Side-chain choices in a minibinder for a UBL3-like protein

The target is a UBL3-like ubiquitin domain-containing protein from Peronosporaceae: MAATKVDDDVQLKFLFANQDGVHLQLSFPKTATVSQVKTQLMRSWPQNVPPAEEAKAVRLICMGRGILQDAQTVGSAVPTFDTHPTPVNISVNHSVQPAARGTRALLRKVRRMVGS

The starting design is an 81-residue minibinder: NPPKLDLKFSFDVKGYPEEDIKEVAKIFRKHFSKFGKLSSTITKDGKLNISAKFKKDMSYEEQYEKASKIISYFYIAFVDN

This is the structural model for those sequences.
Amino acid sequence: MAATKVDDDVQLKFLFANQDGVHLQLSFPKTATVSQVKTQLMRSWPQNVPPAEEAKAVRLICMGRGILQDAQTVGSAVPTFDTHPTPVNISVNHSVQPAARGTRALLRKVRRMVGS
Amino acid sequence: NPPKLDLKFSFDVKGYPEEDIKEVAKIFRKHFSKFGKLSSTITKDGKLNISAKFKKDMSYEEQYEKASKIISYFYIAFVDN
């Protein structure tokens, strides 16, 4: 367990797709990698949210930064704020989706995101 | 009143029929409506321009969270295939 430094810690608030009101806040040192963030997230996964099969299937999306890459450190990958934690949106890639294309596939994905 | 986040962003949506882009925007606008008003336009160049205004009493932190979420929804729909 790494020692926690107040100046180095970044507060991340994880927001789950299609699960309004479900969030999880975790603290990480700035030197933690996005890969390590995903591993800890898997350990703390909320019980009422369908789990990812593995950490690799988890996509972390941050405003202005897009999809965070596993090798990035938290300190370099996300903005930080004095007054609130940094929101990070979680999307789980389920690689077994049917091979559908066009309007139906797009709308199915979109409706899944908004929970309808 | 809390400070207001000025939310504007764009995506390249070439390759999608305009009808599909409009339907996605309509679905996300309806989803966003309890937090504020989301507006969109499609340019001749195939860009989808999005702007949003938040309800008057929404804290800046909540505005940022909702902005982050709606941007990620559009990103997943059109960019992350």
């Amino acid at each position: 367990m790494a020692a926690t430094k107040v100046d180095d810690d970044v507060q991340l608030k994880f927001l789950f797709a299609n699960q309004d009101g479900v969030h999880l806040q975790l603290s990480f040192p700035k030197t933690a990698t996005v890969s390590q963030v995903k591993t800890q997230l898997m350990r703390s996964w909320p019980q009422n949210v369908p789990p990812a099969e593995e950490a690799k299937a988890v996509r972390l999306i941050c405003m202005g930064r897009g999809i965070l890459q596993d090798a990035q450190t938290v300190g370099s990958a996300v903005p930080t704020f004095d007054t609130h934690p940094t929101p990070v949106n979680i999307s789980v890639n389920h690689s077994v989706q049917p091979a559908a294309r066009g309007t139906r596939a797009l709308l199915r994905k979109v409706r899944r995101m908004v929970g309808s | 009143n809390p400070p207001k986040l000025d939310l504007k962003f764009s995506f390249d949506v070439k390759g999608y029929p305009e009808e599909d882009i409009k339907e996605v925007a309509k679905i996300f606008r309806k989803h966003f409506s309890k937090f504020g008003k989301l507006s969109s336009t499609i340019t001749k160049d195939g860009k989808l321009n999005i702007s949003a205004k938040f309800k008057k009493d929404m804290s800046y932190e909540e505005q940022y969270e909702k902005a982050s979420k709606i941007i990620s929804y559009f990103y997943i729909a059109f960019v992350d295939n």

The binder's first helix lies against a target helix bearing L106, V110 and V114. Its second helix reaches M113 on that helix and crosses the target's strands around I61, M63, P87 and N89. All structures and outcomes here are computed, and none has been checked by experiment. Each mutant is made from the running best, initially the starting design, and compared with it.

How would you characterise the impact of S72V+I76Y on the bound state? It is predicted to be destabilised. Both original residues touch target I61, with the serine also meeting target N89 and the isoleucine target M113. The mutant cannot be placed reliably, so crowding by the larger side chains is only a guess.

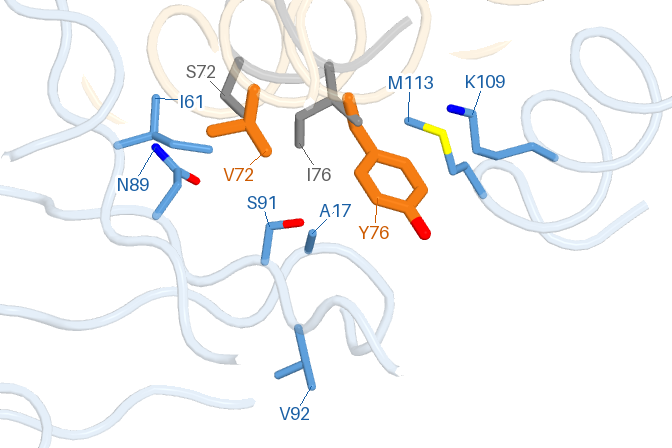
S72V+I76Y near target I61, N89 and M113, with old side chains gray, new ones orange and target residues blue. The close-ups each come from a single predicted structure, whose polar contacts are dashed; only those that persist from model to model count as bonds in the text.

Does H31V+S68I make this a better binder? No, a worse one by prediction, with no trustworthy pose. Binder H31 originally rests on target V114, while binder S68 hydrogen-bonds to target N89. Isoleucine lacks serine's hydroxyl and needs more room, though either edit could be responsible.

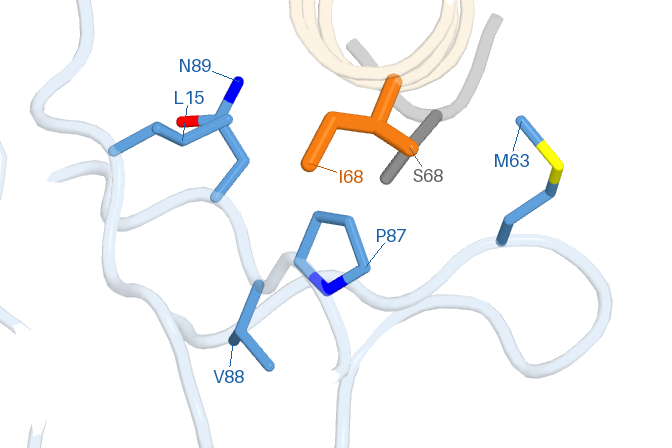
S68I near target M63, P87 and N89.

What does Y73W+F78K do to the strength of the complex? It is predicted to weaken it, and the binding geometry becomes uncertain. Binder Y73 hydrogen-bonds to the backbone of target M113, which tryptophan may not manage. Binder F78 only grazes target L106, but lysine could bring an awkward charge near that nonpolar surface.

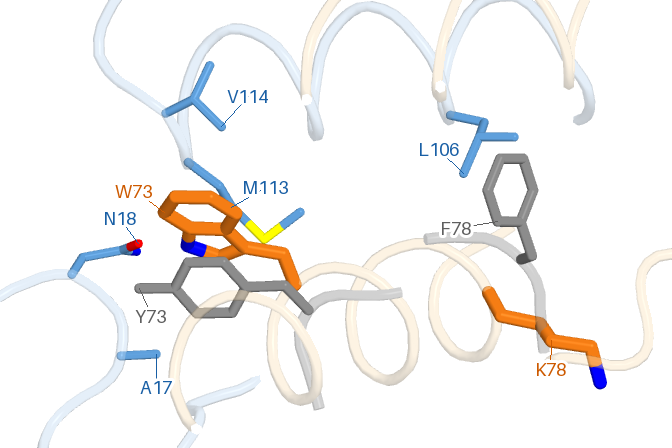
Y73W+F78K near target L106, M113 and V114.

Is V24E tolerated without loss of affinity? No, predicted affinity drops. Binder V24 sits against target L106 and V110. No dependable pose emerges for the mutant, but burying a carboxylate between these hydrophobic residues would plausibly be costly.

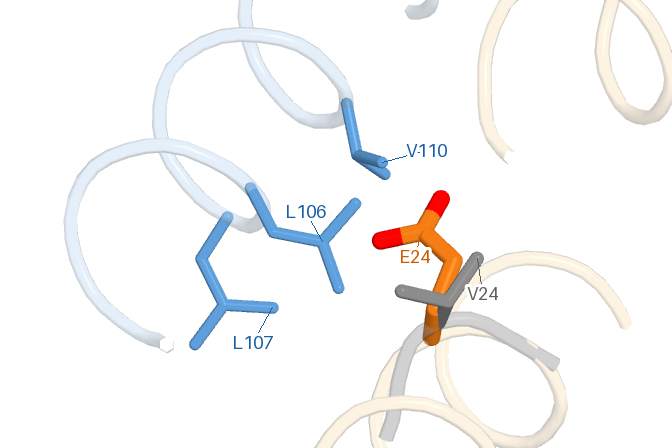
V24E laid onto the earlier design's pose, beside target L106, L107 and V110.

Would you estimate that H31I+S72A improves, impairs or maintains binding? It improves predicted binding and becomes the running best. Both positions keep their partners: target V114 for position 31, and target I61 and N89 for position 72. Elsewhere, binder D20 trades target T103 for a salt bridge with target R104. Alanine may suit a tight, partly nonpolar spot, but the two edits cannot be separated here.

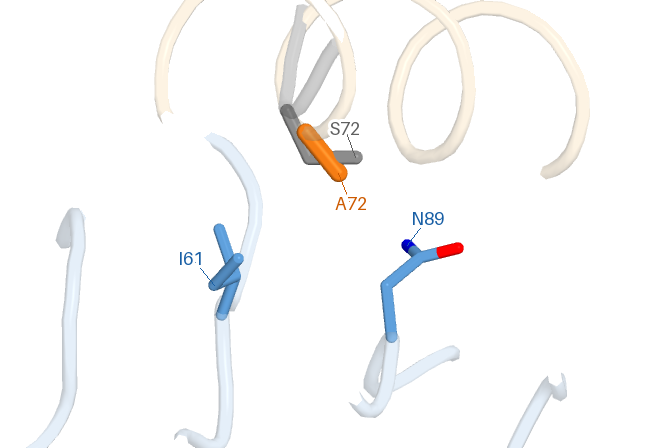
S72A beside target I61 and N89.

Should E23N go into the affinity-maturation round? No; it is predicted to undermine binding. Binder E23 lies against target L107 and forms a salt bridge with target R111. The shorter, neutral asparagine loses the bridge and scarcely reaches the leucine, which probably explains the decline.

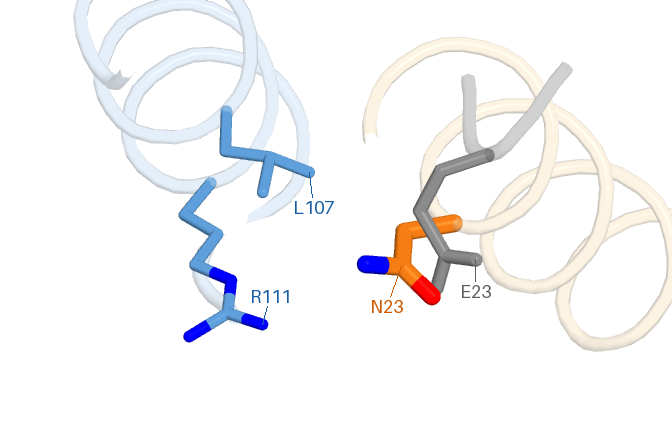
E23N beside target L107 and R111.

How does I71F affect the bound state? It is greatly stabilised in the model, and this mutant becomes the running best. From the second helix, isoleucine reaches only target M63, whereas phenylalanine spreads over target I61, C62 and M63. The broad ring appears to cover strand surface that isoleucine leaves bare.

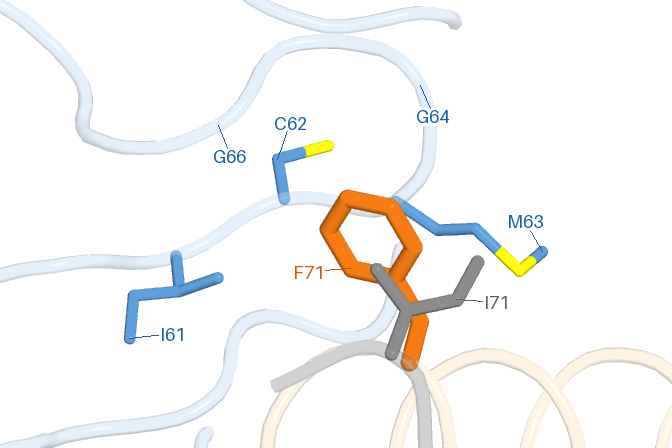
I71F against target I61, C62, M63, G64 and G66.

Does A77Q make this a better binder? No, it is predicted to be far worse. Binder A77 lightly brushes target L106, K109, V110 and M113. Glutamine presses on L106, while binder Y16 loses that leucine and binder V24 loses target V110. The longer, polar side chain may disturb how the helices fit together.

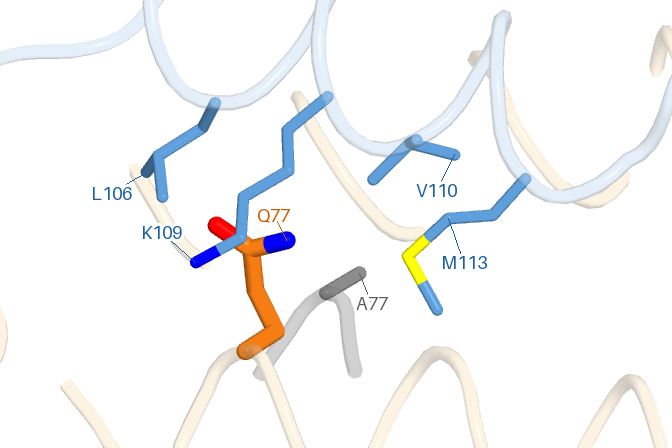
A77Q among target L106, K109, V110 and M113.

What does F28Y+K69Q do to the strength of the complex? Nothing notable is predicted, so the running best stays. Tyrosine keeps target V110 and V114 and adds M113, while glutamine gives up lysine's salt bridge to target D20. The effects may cancel, or both may be small.

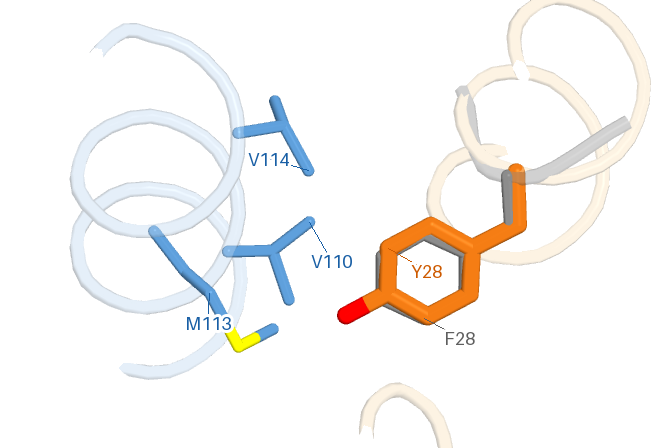
F28Y beside target V110, M113 and V114.

Is F71L+A77L tolerated without loss of affinity? No, computed affinity falls sharply. Binder L71 keeps target M63 but loses I61 and C62. Binder L77 leans on target K109, V110 and M113, which alanine only skims. Lost ring coverage and crowding at position 77 could both contribute.

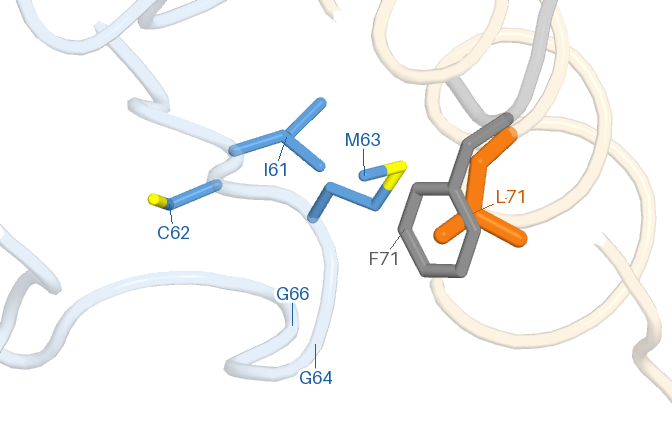
F71L beside target I61, C62 and M63.

Is F28L+K69H likely to improve, impair or maintain binding? It is expected to impair it. Leucine hardly reaches target V110 and V114, where phenylalanine makes firm contact, and histidine drops the salt bridge to target D20. Since the earlier glutamine mutant loses that bridge without overall harm, thinner packing is a reasonable suspect, though unproven.

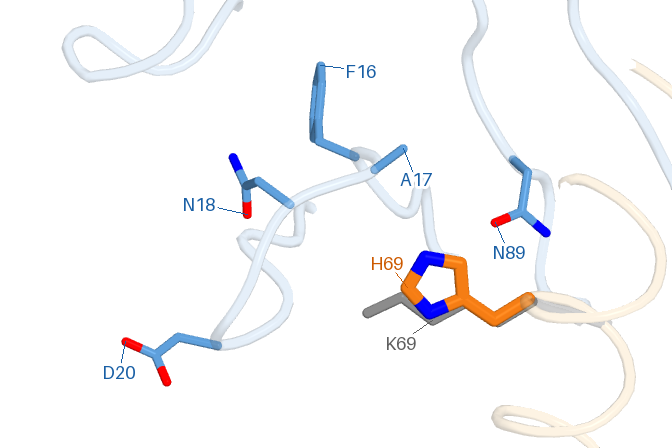
K69H near target F16, D20 and N89.

Should E23D go into the affinity-maturation round? It is optional; predicted binding seems unaffected, and the edit is not carried forward. Aspartate still touches target L107 and moves the salt bridge from target R111 to R104. Set beside asparagine, this suggests that charge matters more than length here.

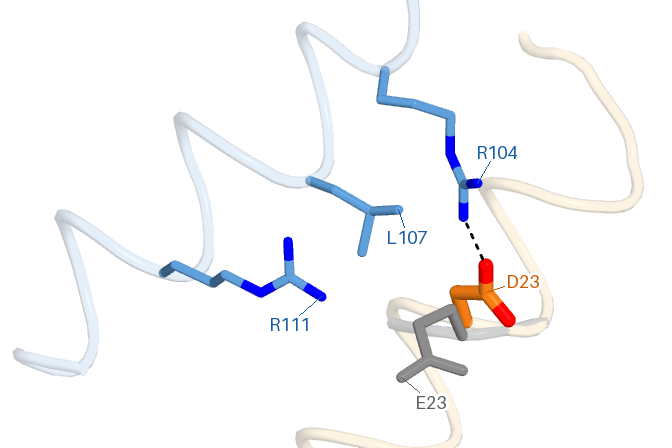
E23D beside target R104, L107 and R111.

How would you characterise the impact of I31H+K69T on the bound state? It is predicted to be stabilised, and both edits enter the running best. The restored histidine touches target V114, as isoleucine does. Threonine exchanges the salt bridge to target D20 for a hydrogen bond to target N89, while binder S68 keeps only its backbone bond to that residue. The new polar contact may help, but neither edit is tested alone.

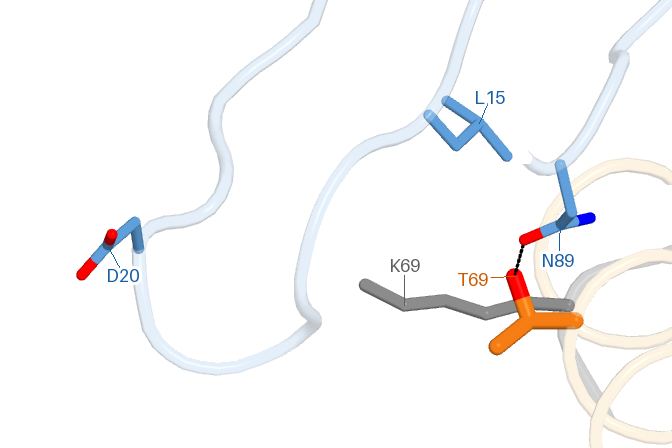
K69T near target L15, D20 and N89.

Does F71I+I76E make this a better binder? No, a far worse one in the model. Binder F71 now spans target I61 through G64, plus G66, and isoleucine retains only M63. Glutamate at 76 gains a hydrogen bond to target S91 but leaves target I61. Together, the edits seem to strip hydrophobic cover from the strands.

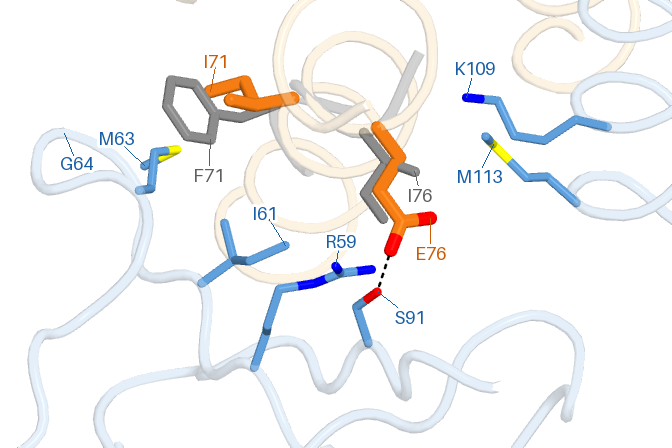
F71I+I76E near target I61, M63, S91 and M113.

What does H31Y+F71I do to the strength of the complex? It weakens the modelled complex. Tyrosine preserves the contact with target V114, but position 71 again shrinks back to target M63. This fits the single-edit evidence for phenylalanine, although the tyrosine's share is unknown.

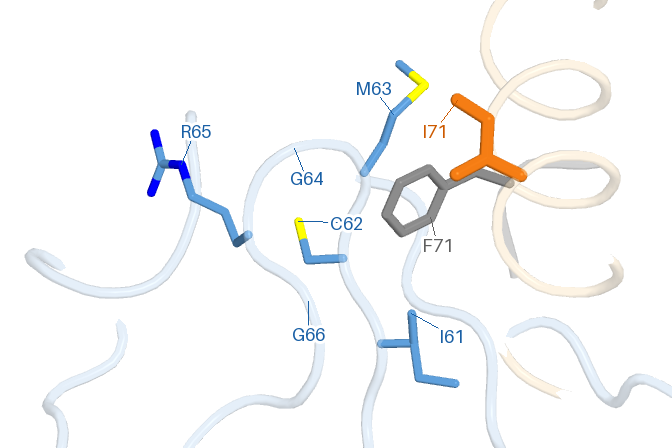
F71I beside target I61, C62, M63 and G66.

Is S68F+A72Q tolerated without loss of affinity? No, a large loss is predicted. Binder S68 and A72 sit close against target P87, N89 and I61. The mutant's placement is too uncertain to read contacts from, but two bulky replacements could hold the second helix off the strands.

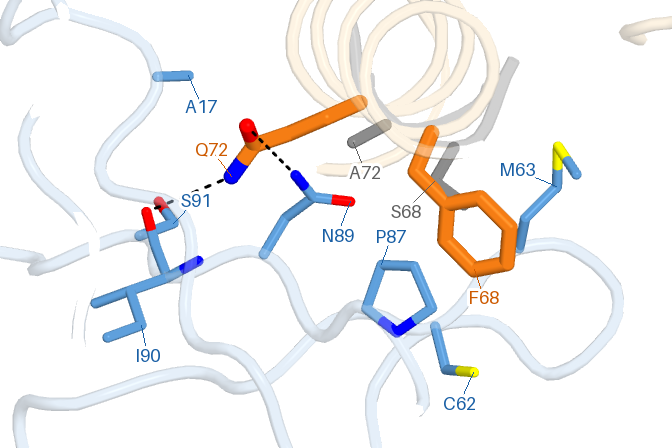
S68F+A72Q near target M63, P87, N89 and S91.

Would you expect Y64F to improve, impair or maintain binding? It roughly maintains predicted binding, and the running best is unchanged. Either ring touches target M63, F81, H84 and P87, so the hydroxyl looks dispensable. Binder Y73 loses its hydrogen bond to target M113 without evident cost.

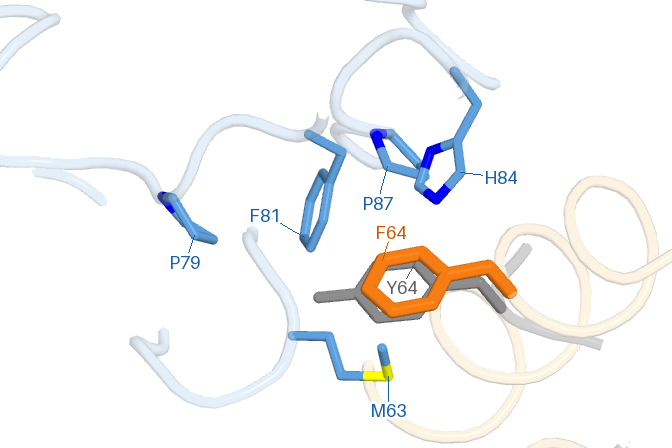
Y64F among target M63, F81, H84 and P87.

Does D20N+A72L belong in the affinity-maturation round? No; it severely undermines predicted binding. Binder N20 keeps aspartate's hydrogen bond to target T103. Leucine adds target A17 to alanine's contacts, but binder S68, T69 and I76 lose contacts with target P87, N89 and I61, respectively. Bulk at 72 may pry its neighbours away, though the lost charge could also matter.

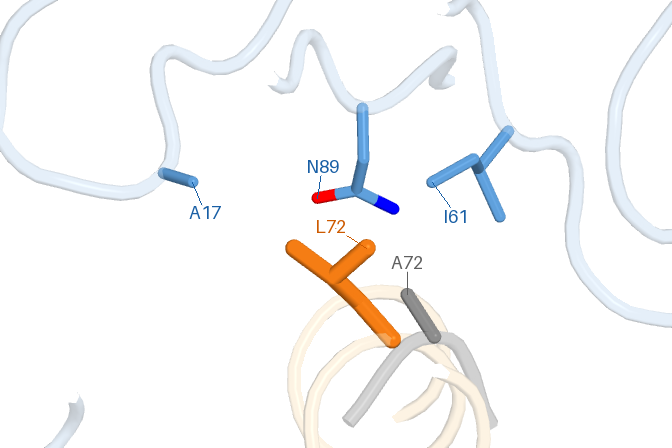
A72L beside target A17, I61 and N89.

How does V24Y+H31L affect the bound state? The prediction is that it is destabilised. Leucine stays on target V114, and tyrosine adds target M113 to valine's contacts. However, binder F28 loses target V110 and V114, and binder Y73 also loses V114. The new ring may gain its reach by displacing useful neighbours, although the leucine's effect is not isolated.

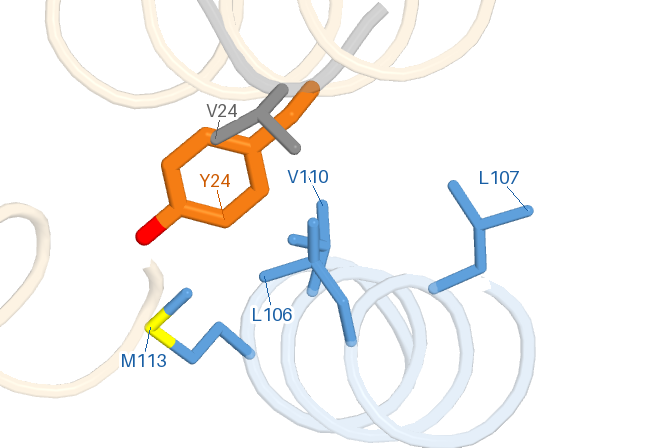
V24Y beside target L106, V110 and M113.

The best design overall carries K69T+I71F+S72A, with H31 back as it began. It has a confidently modelled interface and is predicted to bind far better than the start: NPPKLDLKFSFDVKGYPEEDIKEVAKIFRKHFSKFGKLSSTITKDGKLNISAKFKKDMSYEEQYEKASTIFAYFYIAFVDN

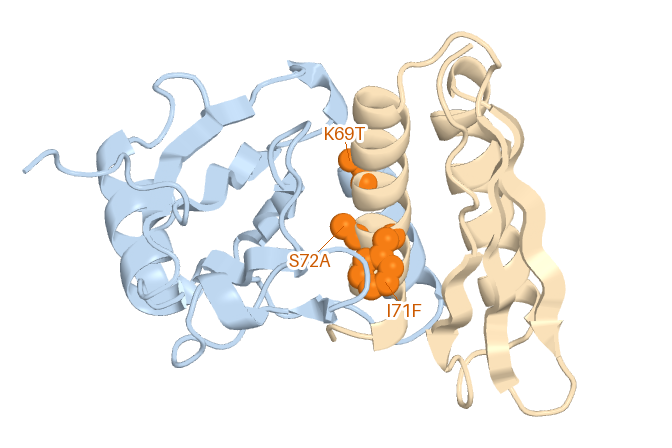
The whole final complex, with the target pale blue, the binder pale orange and side chains that differ from the start as orange spheres.

Against this target's strands, the predictions most clearly favor phenylalanine at binder position 71, covering target I61 to G64 where isoleucine and leucine fall short. Around it, they favor small residues at 68 and 72, threonine at 69 within reach of target N89, and isoleucine at 76, though these preferences come from paired edits. Either tyrosine or phenylalanine serves at 64.

Against the target's helix, the predictions favor a compact hydrophobic residue at binder position 24, an aromatic ring at 28, an acid at 23 and alanine at 77. They disfavor an acid at 24 and, with less certainty, at 76. They also disfavor added bulk at 24, 68, 72 and 77, where a side chain that gains contacts may cost its neighbours theirs.